Student: The surface this nanobody covers is a group of helices and adjoining loops on bacterial 30S ribosomal protein S15.

The target sequence is: MLPDDLLRRCQDVRRAYRELEIKHHDKEWSIDEDLLALTNDIGNMNRLIMTKQGRYYDETPYTLEHKMAENIWWLIELADRLDIDIQKEMETFLAQKEELLGIKNK

The starting nanobody is: EVQLVESGGGLVQAGESLRLSCAASGSIANVDAVGWYRQPPGKQREGVAAISSYDKIWYAESVKGRFAISKANAKNTVYLQMNSLRPEDTAVYYCKVDLGRFDYWGQGTQVTVSS

This is the structural model for those sequences.
């Protein structure tokens, strides 16, 4: 379960970036442009995973940890733009899987 | 918003050293990365060295062992120590700050290495 404070902080960061998008590009990025940015950052994360395994050359100062957090942030941001209550949907998803798989969490 | 001003470029002989500085108008402590790029005459701009917010340092293979990047967060300044300079290091050197989604660039400083 994501803390409410975390979700609010993700939204606040996204609003700050929207102000920069307007200043730099005359309007905020569209949902499609956010999705393209997510896709690029997933690619960067995949490259970092391959680098960690010795299957790709390390050409970046970024870390896997950073890109993982950034990709989660993108998904939370996109959920907000699409009017998806991601905390509720995660709780529903997990509860259904726990029941299906016989997992008991107190 | 961050403005970047490079300094320390110049004309030197092969084998000599130079230290580049990049003064930022705002905090660089929490930016995603800071780094140096260069554009050799007639070529595309290429990465030289960078430091992430997680303190991972990356160097291009052509400069490993000769160049050292560092930053002084208290001074909002990034440095590039360039040792054992070669004529092929001749380029305009640019400072870059990556804020996540947005890159800010300095105006560049010329480094010329004569043989």
């Amino acid at each position: 379960m994501l803390p409410d404070d975390l979700l609010r902080r993700c939204q606040d960061v996204r609003r700050a970036y929207r102000e920069l998008e307007i200043k730099h590009h005359d309007k905020e990025w569209s949902i499609d442009e956010d999705l393209l940015a997510l896709t690029n950052d997933i690619g960067n994360m995949n490259r970092l995973i391959m680098t960690k395994q010795g299957r790709y050359y390390d050409e970046t100062p970024y870390t896997l940890e950073h890109k993982m957090a950034e990709n989660i942030w993108w998904l939370i941001e996109l959920a907000d733009r699409l009017d998806i209550d991601i905390q509720k949907e995660m709780e529903t998803f997990l509860a259904q899987k726990e029941e299906l798989l016989g997992i008991k969490n107190k | 918003e961050v403005q970047l001003v490079e300094s320390g470029g110049g004309l030197v002989q092969a084998g000599e050293s130079l230290r580049l500085s990049c003064a930022a108008s705002g905090s660089i402590a929490n930016v995603d990365a800071v780094g140096w790029y260069r554009q050799p005459p007639g070529k595309q701009r290429e990465g030289v060295a960078a430091i992430s917010s997680y303190d991972k340092i990356w160097y291009a293979e052509s400069v490993k062992g000769r160049f050292a990047i560092s930053k002084a967060n208290a001074k909002n300044t990034v440095y590039l120590q360039m040792n054992s300079l070669r004529p092929e290091d001749t380029a305009v050197y640019y400072c870059k700050v990556d804020l996540g989604r947005f890159d800010y660039w300095g105006q560049g400083t010329q480094v010329t290495v004569s043989s």

How do they meet?

Tutor: Numbering sequentially along each chain, without an antibody scheme, CDR2 lies against the target loop from D58 to T63. CDR1 sits by target Y62 and H66, and CDR3 reaches the helical surface around Y17 and W74. All structures and binding effects here are computed predictions, not laboratory measurements.

Student: Trial 1 changes binder K56, which forms a salt bridge with target D58 and hydrogen bonds with the T60 and Y62 backbone, and binder D98, which bonds to Y62. What happens with K56G and D98Y?

Tutor: Predicted binding gets much weaker, and no reliable pose emerges. Losing those polar links probably matters, though the replacements can't be judged separately. The starting design remains the template, meaning the best so far.

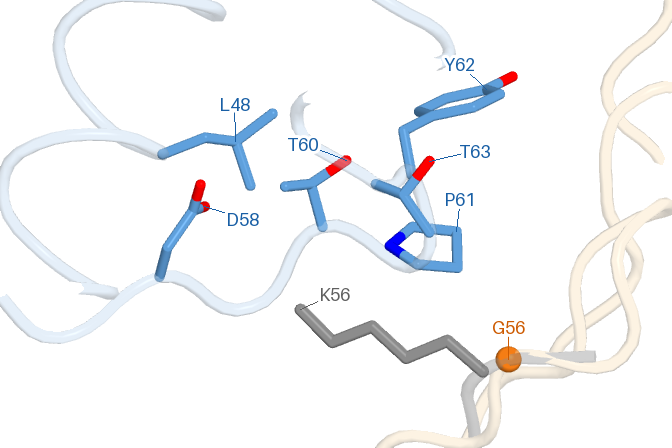
K56G near target D58, T60 and Y62, with the old side chain gray, the replacement orange and target residues blue. Throughout, dashed lines are the polar contacts of just the one model drawn; the text follows the consensus of the predictions, so the two can differ.

Student: Trial 2 makes D32S, D98N and G100N. The two aspartates hydrogen-bond to target H66 and Y62 respectively, and the glycine grazes Y17. Would this bind less well than the template?

Tutor: Yes, far less well in the prediction, with no dependable placement. The D98 carboxylate may matter, but either other replacement could be responsible.

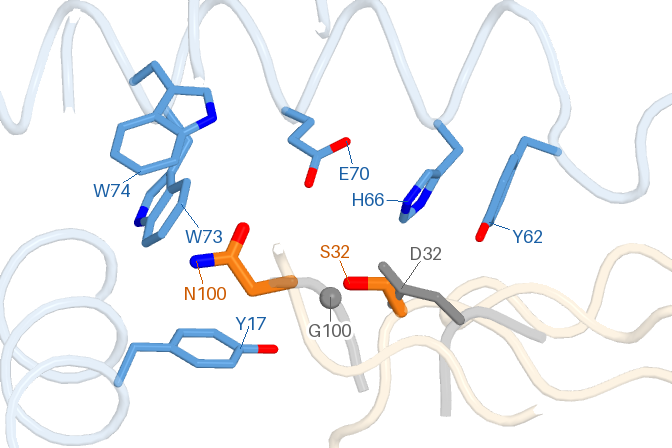
D32S and G100N near target Y17, H66 and E70.

Student: In trial 3, are Y54R, F102I and Y104M likely to be harmful? Binder Y54 rests on target T63 and H66, F102 on Y17, L20, E21, H24 and H25, and Y104 just reaches L20.

Tutor: No, they are predicted to be beneficial, and all three enter the template. R54 keeps the same partners, I102 covers target L20, H24 and H25, and M104 meets H24. Binder R101 gains a backbone hydrogen bond to H25 but loses its salt bridge to D34, and binder D32 loses its H66 bond. Nonaromatic hydrophobic side chains may fit this helical patch better.

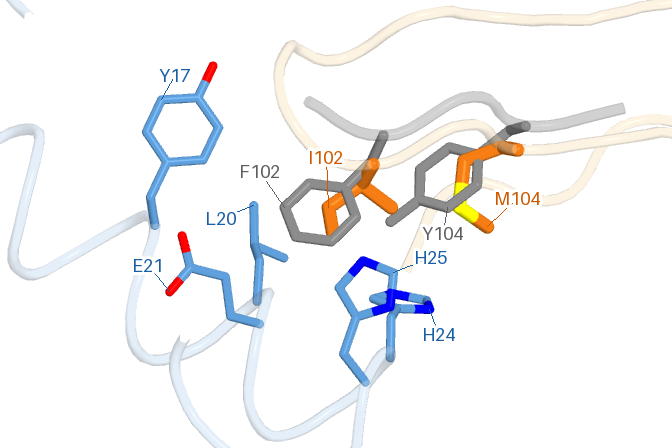
F102I and Y104M beside target L20, H24 and H25.

Student: Tell me if trial 4, D32N with R54P, compromises binding. Both old residues lie against target H66, and R54 also against T63.

Tutor: Yes, modelled binding is severely compromised, leaving no trustworthy pose. Proline might distort CDR2, although its effect isn't isolated.

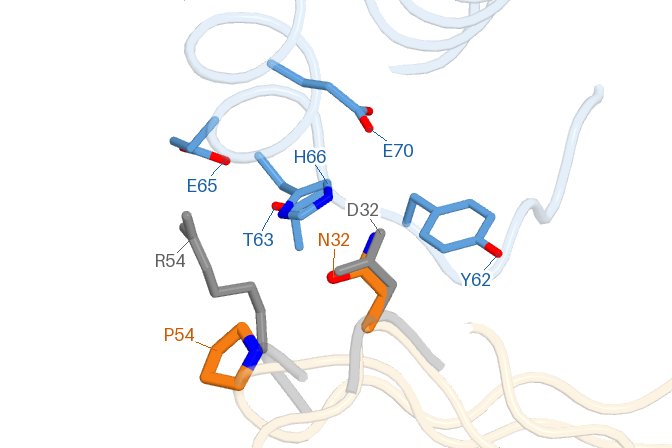
D32N and R54P near target T63, H66 and E70.

Student: Binder S52 hydrogen-bonds to the target's P61 backbone, while S53 skims H66. What happens with S52A and S53N in trial 5?

Tutor: Binding is expected to weaken. N53 gains hydrogen bonds to target T63 and H66, but A52 lacks the bonding hydroxyl, and binder R54 loses both its partners. The new bonds apparently don't repay those losses.

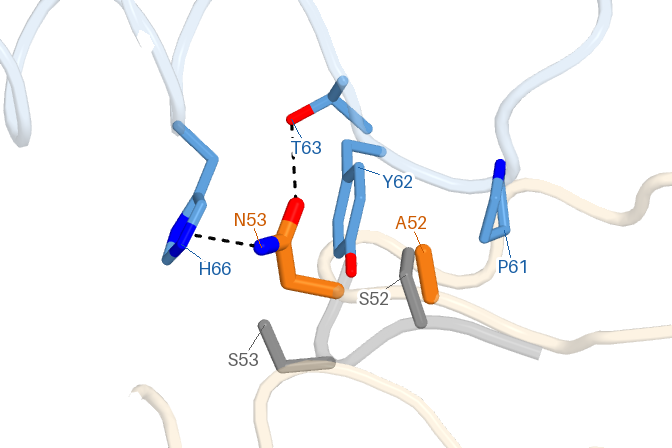
S52A and S53N beside target P61, T63 and H66.

Student: Trial 6 brings I57T, G100W and R101K. I57 has no lasting contact, and G100 grazes target Y17. R101 lies against Y17, W29, W73 and W74 and pairs with E21 and E77, close to the target's positive R14. Would this variant bind less well?

Tutor: No, it is predicted to bind better, and becomes the template. W100 nestles against target Y17, E70, W73 and W74, hydrogen-bonding to D41 and E70. K101 keeps the aromatic contacts and E21 bridge, loses E77 and avoids R14. Binder D32 regains its H66 bond, and binder W58 bonds to the E59 backbone. Filling an aromatic hollow plausibly helps, though the credit belongs to the set.

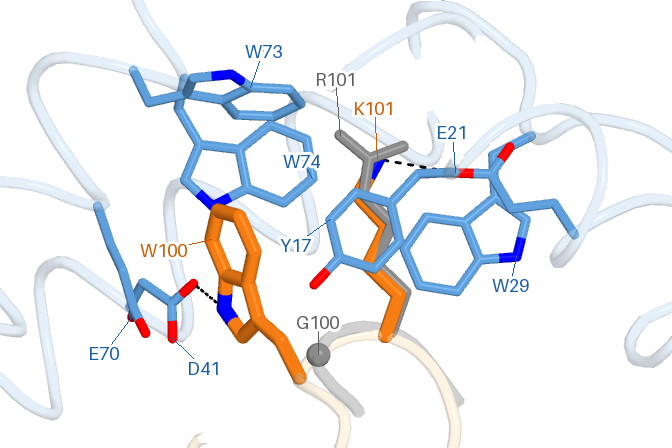
G100W and R101K among target Y17, E21, D41, E70, W73 and W74.

Student: Is trial 7, with W58K, K101F and I102V, likely to be harmful? Binder W58 lies along target E59 to P61, K101 pairs with E21 amid the aromatics, and I102 covers L20, H24 and H25.

Tutor: Yes, very harmful by prediction, and no convincing complex forms. Giving up a ring on the loop and a salt bridge on the helix may loosen both ends of the interface.

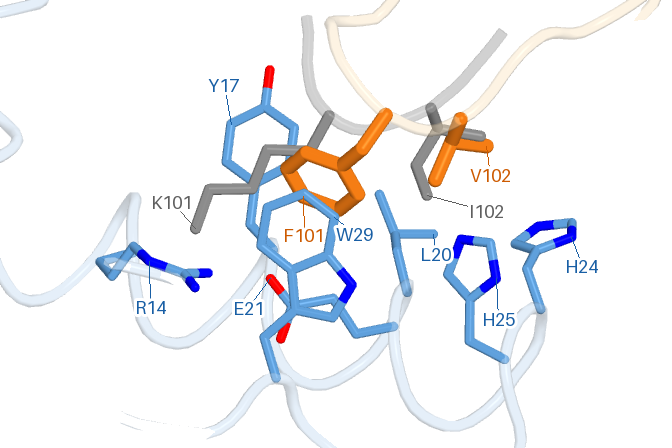
K101F and I102V near target Y17, L20, E21 and H25.

Student: Tell me if D55G and W58Y compromise binding in trial 8. Binder D55 has no regular partner, while W58 covers target E59 to P61 and bonds to the E59 backbone.

Tutor: No, computed binding is about the same, so the template stays. Y58 keeps the packing without the hydrogen bond, suggesting that the ring matters more.

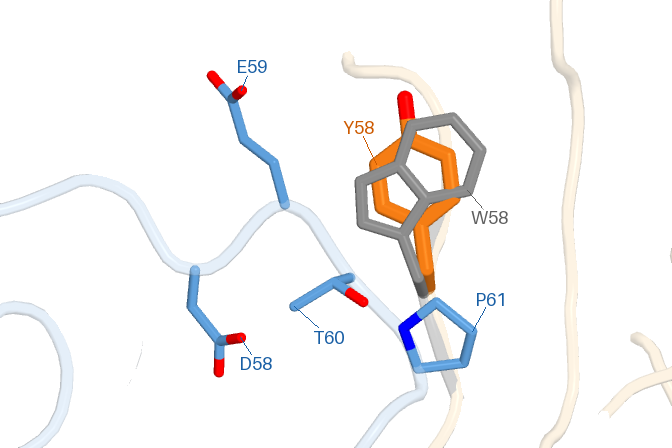
W58Y against target E59, T60 and P61.

Student: What happens in trial 9 with A33T, I51R and L99I? A33 touches target Y62, I51 brushes P61, and the L99 backbone bonds to Y17.

Tutor: Predicted binding gets weaker. Those contacts persist and T33 adds P61, but binder D32 and W58 lose their hydrogen bonds, and K101 leaves target W73. The replacements may nudge their neighbours out of position.

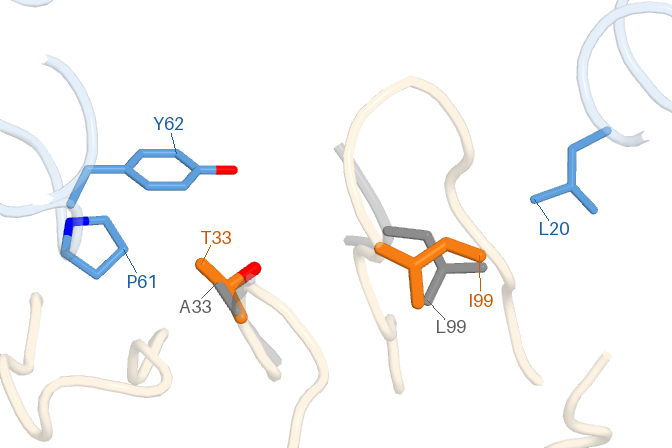
A33T and L99I near target L20, P61 and Y62.

Student: Trial 10 makes D32E, A50V and S53Y. D32 bonds to target H66, A50 sits on P61, and S53 skims H66. Would it bind less well than the template?

Tutor: Yes, less well, as modelled. E32 and V50 keep their partners and Y53 finds none, while binder R54, K56 and W58 each lose some packing. Extra bulk may keep CDR2 from seating closely.

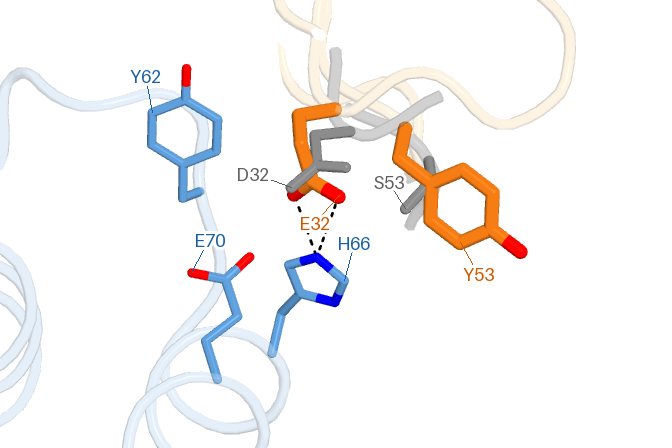
D32E and S53Y near target Y62, H66 and E70.

Student: Are I51Y, R54H and W100I likely to hurt in trial 11? I51 brushes target P61, R54 rests on T63 and H66, and W100 fills the aromatic hollow.

Tutor: Yes, they are predicted to hurt. Y51 makes no stable contact, and H54 shifts to target E65. I100 still touches Y17 and E70 but loses W73, W74 and both hydrogen bonds, which probably contributes.

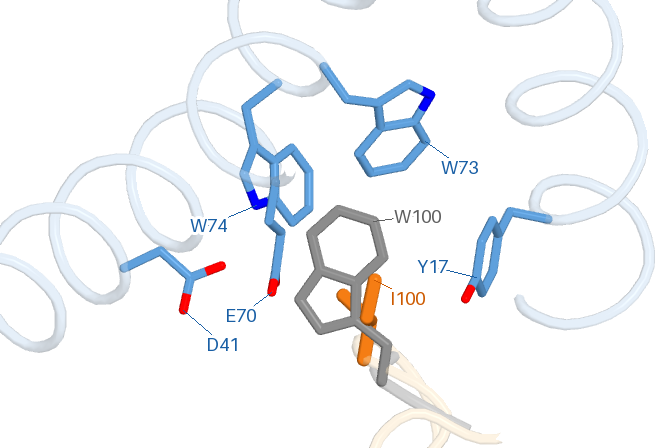
W100I among target Y17, D41, E70, W73 and W74.

Student: Tell me if trial 12 compromises binding with D32E, S53R and D98E. The aspartates bond to target H66 and Y62, and the serine lightly meets H66.

Tutor: Yes, expected binding falls sharply, with no credible pose to inspect. Every variant so far that alters binder D98 does this, hinting that its reach and charge matter, but it never changes alone.

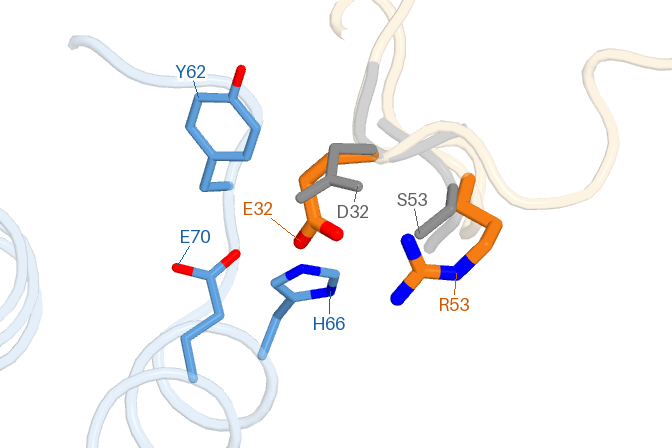
D32E and S53R, overlaid on the template's pose, near target Y62, H66 and E70.

Student: Trial 13 has R54G, K56E and L99V. R54 contacts target T63 and H66, K56 pairs with target D58, and the L99 backbone bonds to Y17. What happens to binding?

Tutor: It is predicted to get far weaker, and the placement is uncertain. Glutamate would put a negative charge beside target D58, so repulsion is a plausible contributor.

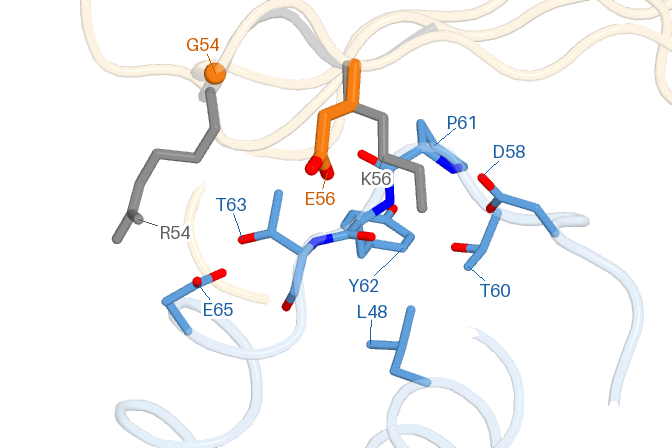
K56E and R54G, overlaid on the template's pose, near target D58 and T63.

Student: Trial 14 combines W58Y with D103S. Binder W58 lies along target E59 to P61, and D103 has no persistent contact. Would this bind less well?

Tutor: No, modelled binding is better, and both replacements join the template. Y58 covers the same stretch without the E59 hydrogen bond, and S103 has no steady partner. Since W58Y with D55G is neutral, D103S may help or D55G may hide a benefit. The contacts don't explain the gain.

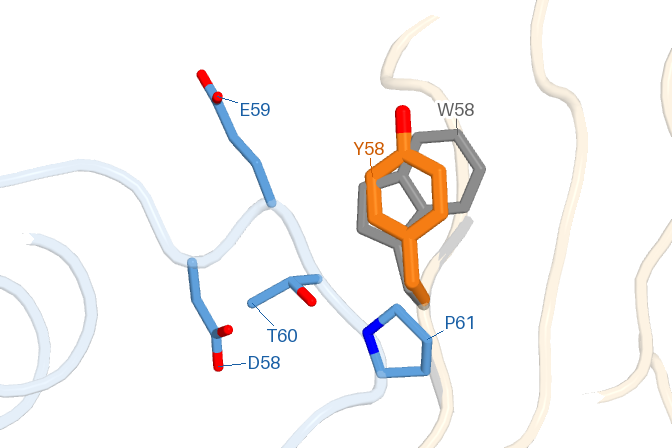
W58Y alongside the target loop from D58 to P61.

Student: Is trial 15, with A50Y, S52V and R54T, likely to be harmful? A50 and S52 sit on target P61, the serine bonding to its backbone, and R54 meets T63 and H66.

Tutor: Yes, the predicted harm is large. Y50 loses contact, V52 touches P61 without bonding, and T54 only grazes the loop. Binder D32 and K56 each lose a hydrogen bond, and A33 leaves target Y62. The space around P61 seems to suit small side chains.

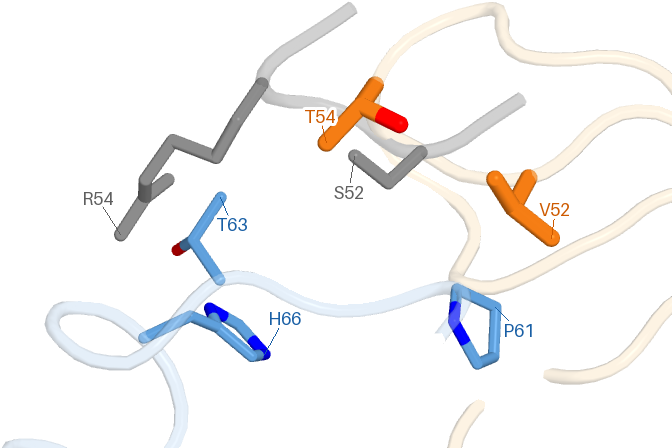
R54T and S52V near target P61, T63 and H66.

Student: Tell me if K56R and K101R compromise binding in trial 16. K56 grips the target loop at D58, and K101 pairs with target E21 amid the aromatics.

Tutor: Yes, computed binding is greatly compromised. Both salt bridges and most other contacts survive, so the contacts don't explain so large a drop. Binder R101 does approach the target's positive R14, and R54 loses H66, but earlier templates tolerate R101.

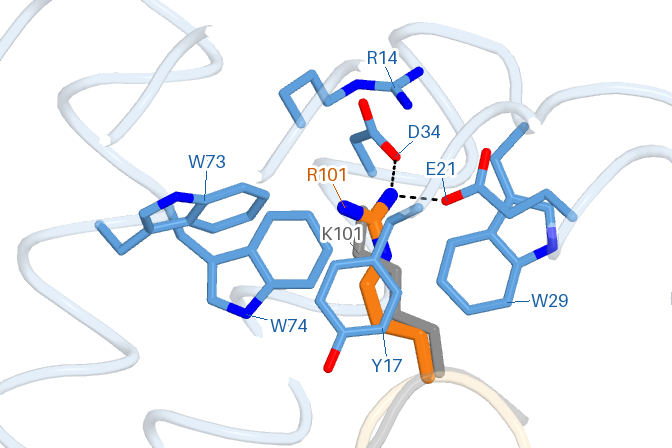
K101R among target R14, Y17, E21, W29 and W74.

Student: Which design is best overall?

Tutor: The one from trial 14, carrying Y54R, I57T, W58Y, G100W, R101K, F102I, D103S and Y104M. It is predicted to bind far better than the start, with moderate confidence in its interface.

Its sequence is: EVQLVESGGGLVQAGESLRLSCAASGSIANVDAVGWYRQPPGKQREGVAAISSRDKTYYAESVKGRFAISKANAKNTVYLQMNSLRPEDTAVYYCKVDLWKISMWGQGTQVTVSS

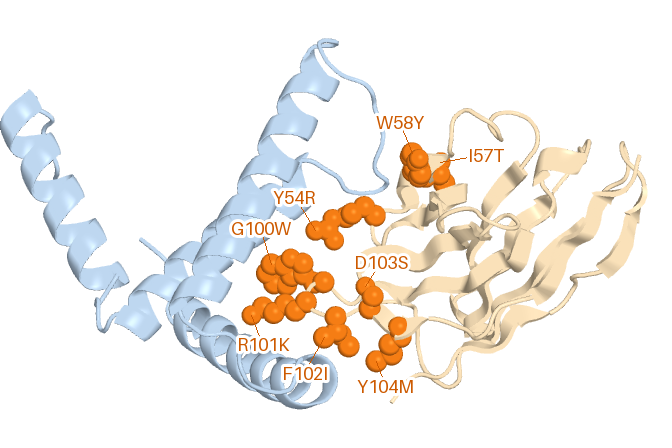
The final complex, with the target pale blue, the binder pale orange and side chains that differ from the start as orange spheres.

Student: What does this target want from a binder?

Tutor: Along the target loop, the predictions favor binder K56 pairing with target D58, an aromatic ring at binder position 58, small A50 and S52 against P61, and D98 bonding to Y62. Binder D32 and R54 meet nearby H66. On the helices, they favor W100 in the aromatic hollow, K101 pairing with target E21, and a hydrophobic residue such as I102 over L20, H24 and H25.

They disfavor variants that crowd P61, put proline at binder position 54, shrink W100, or replace K56 or D98, even with similar residues. Because the replacements always come in groups, each single-position preference remains an inference.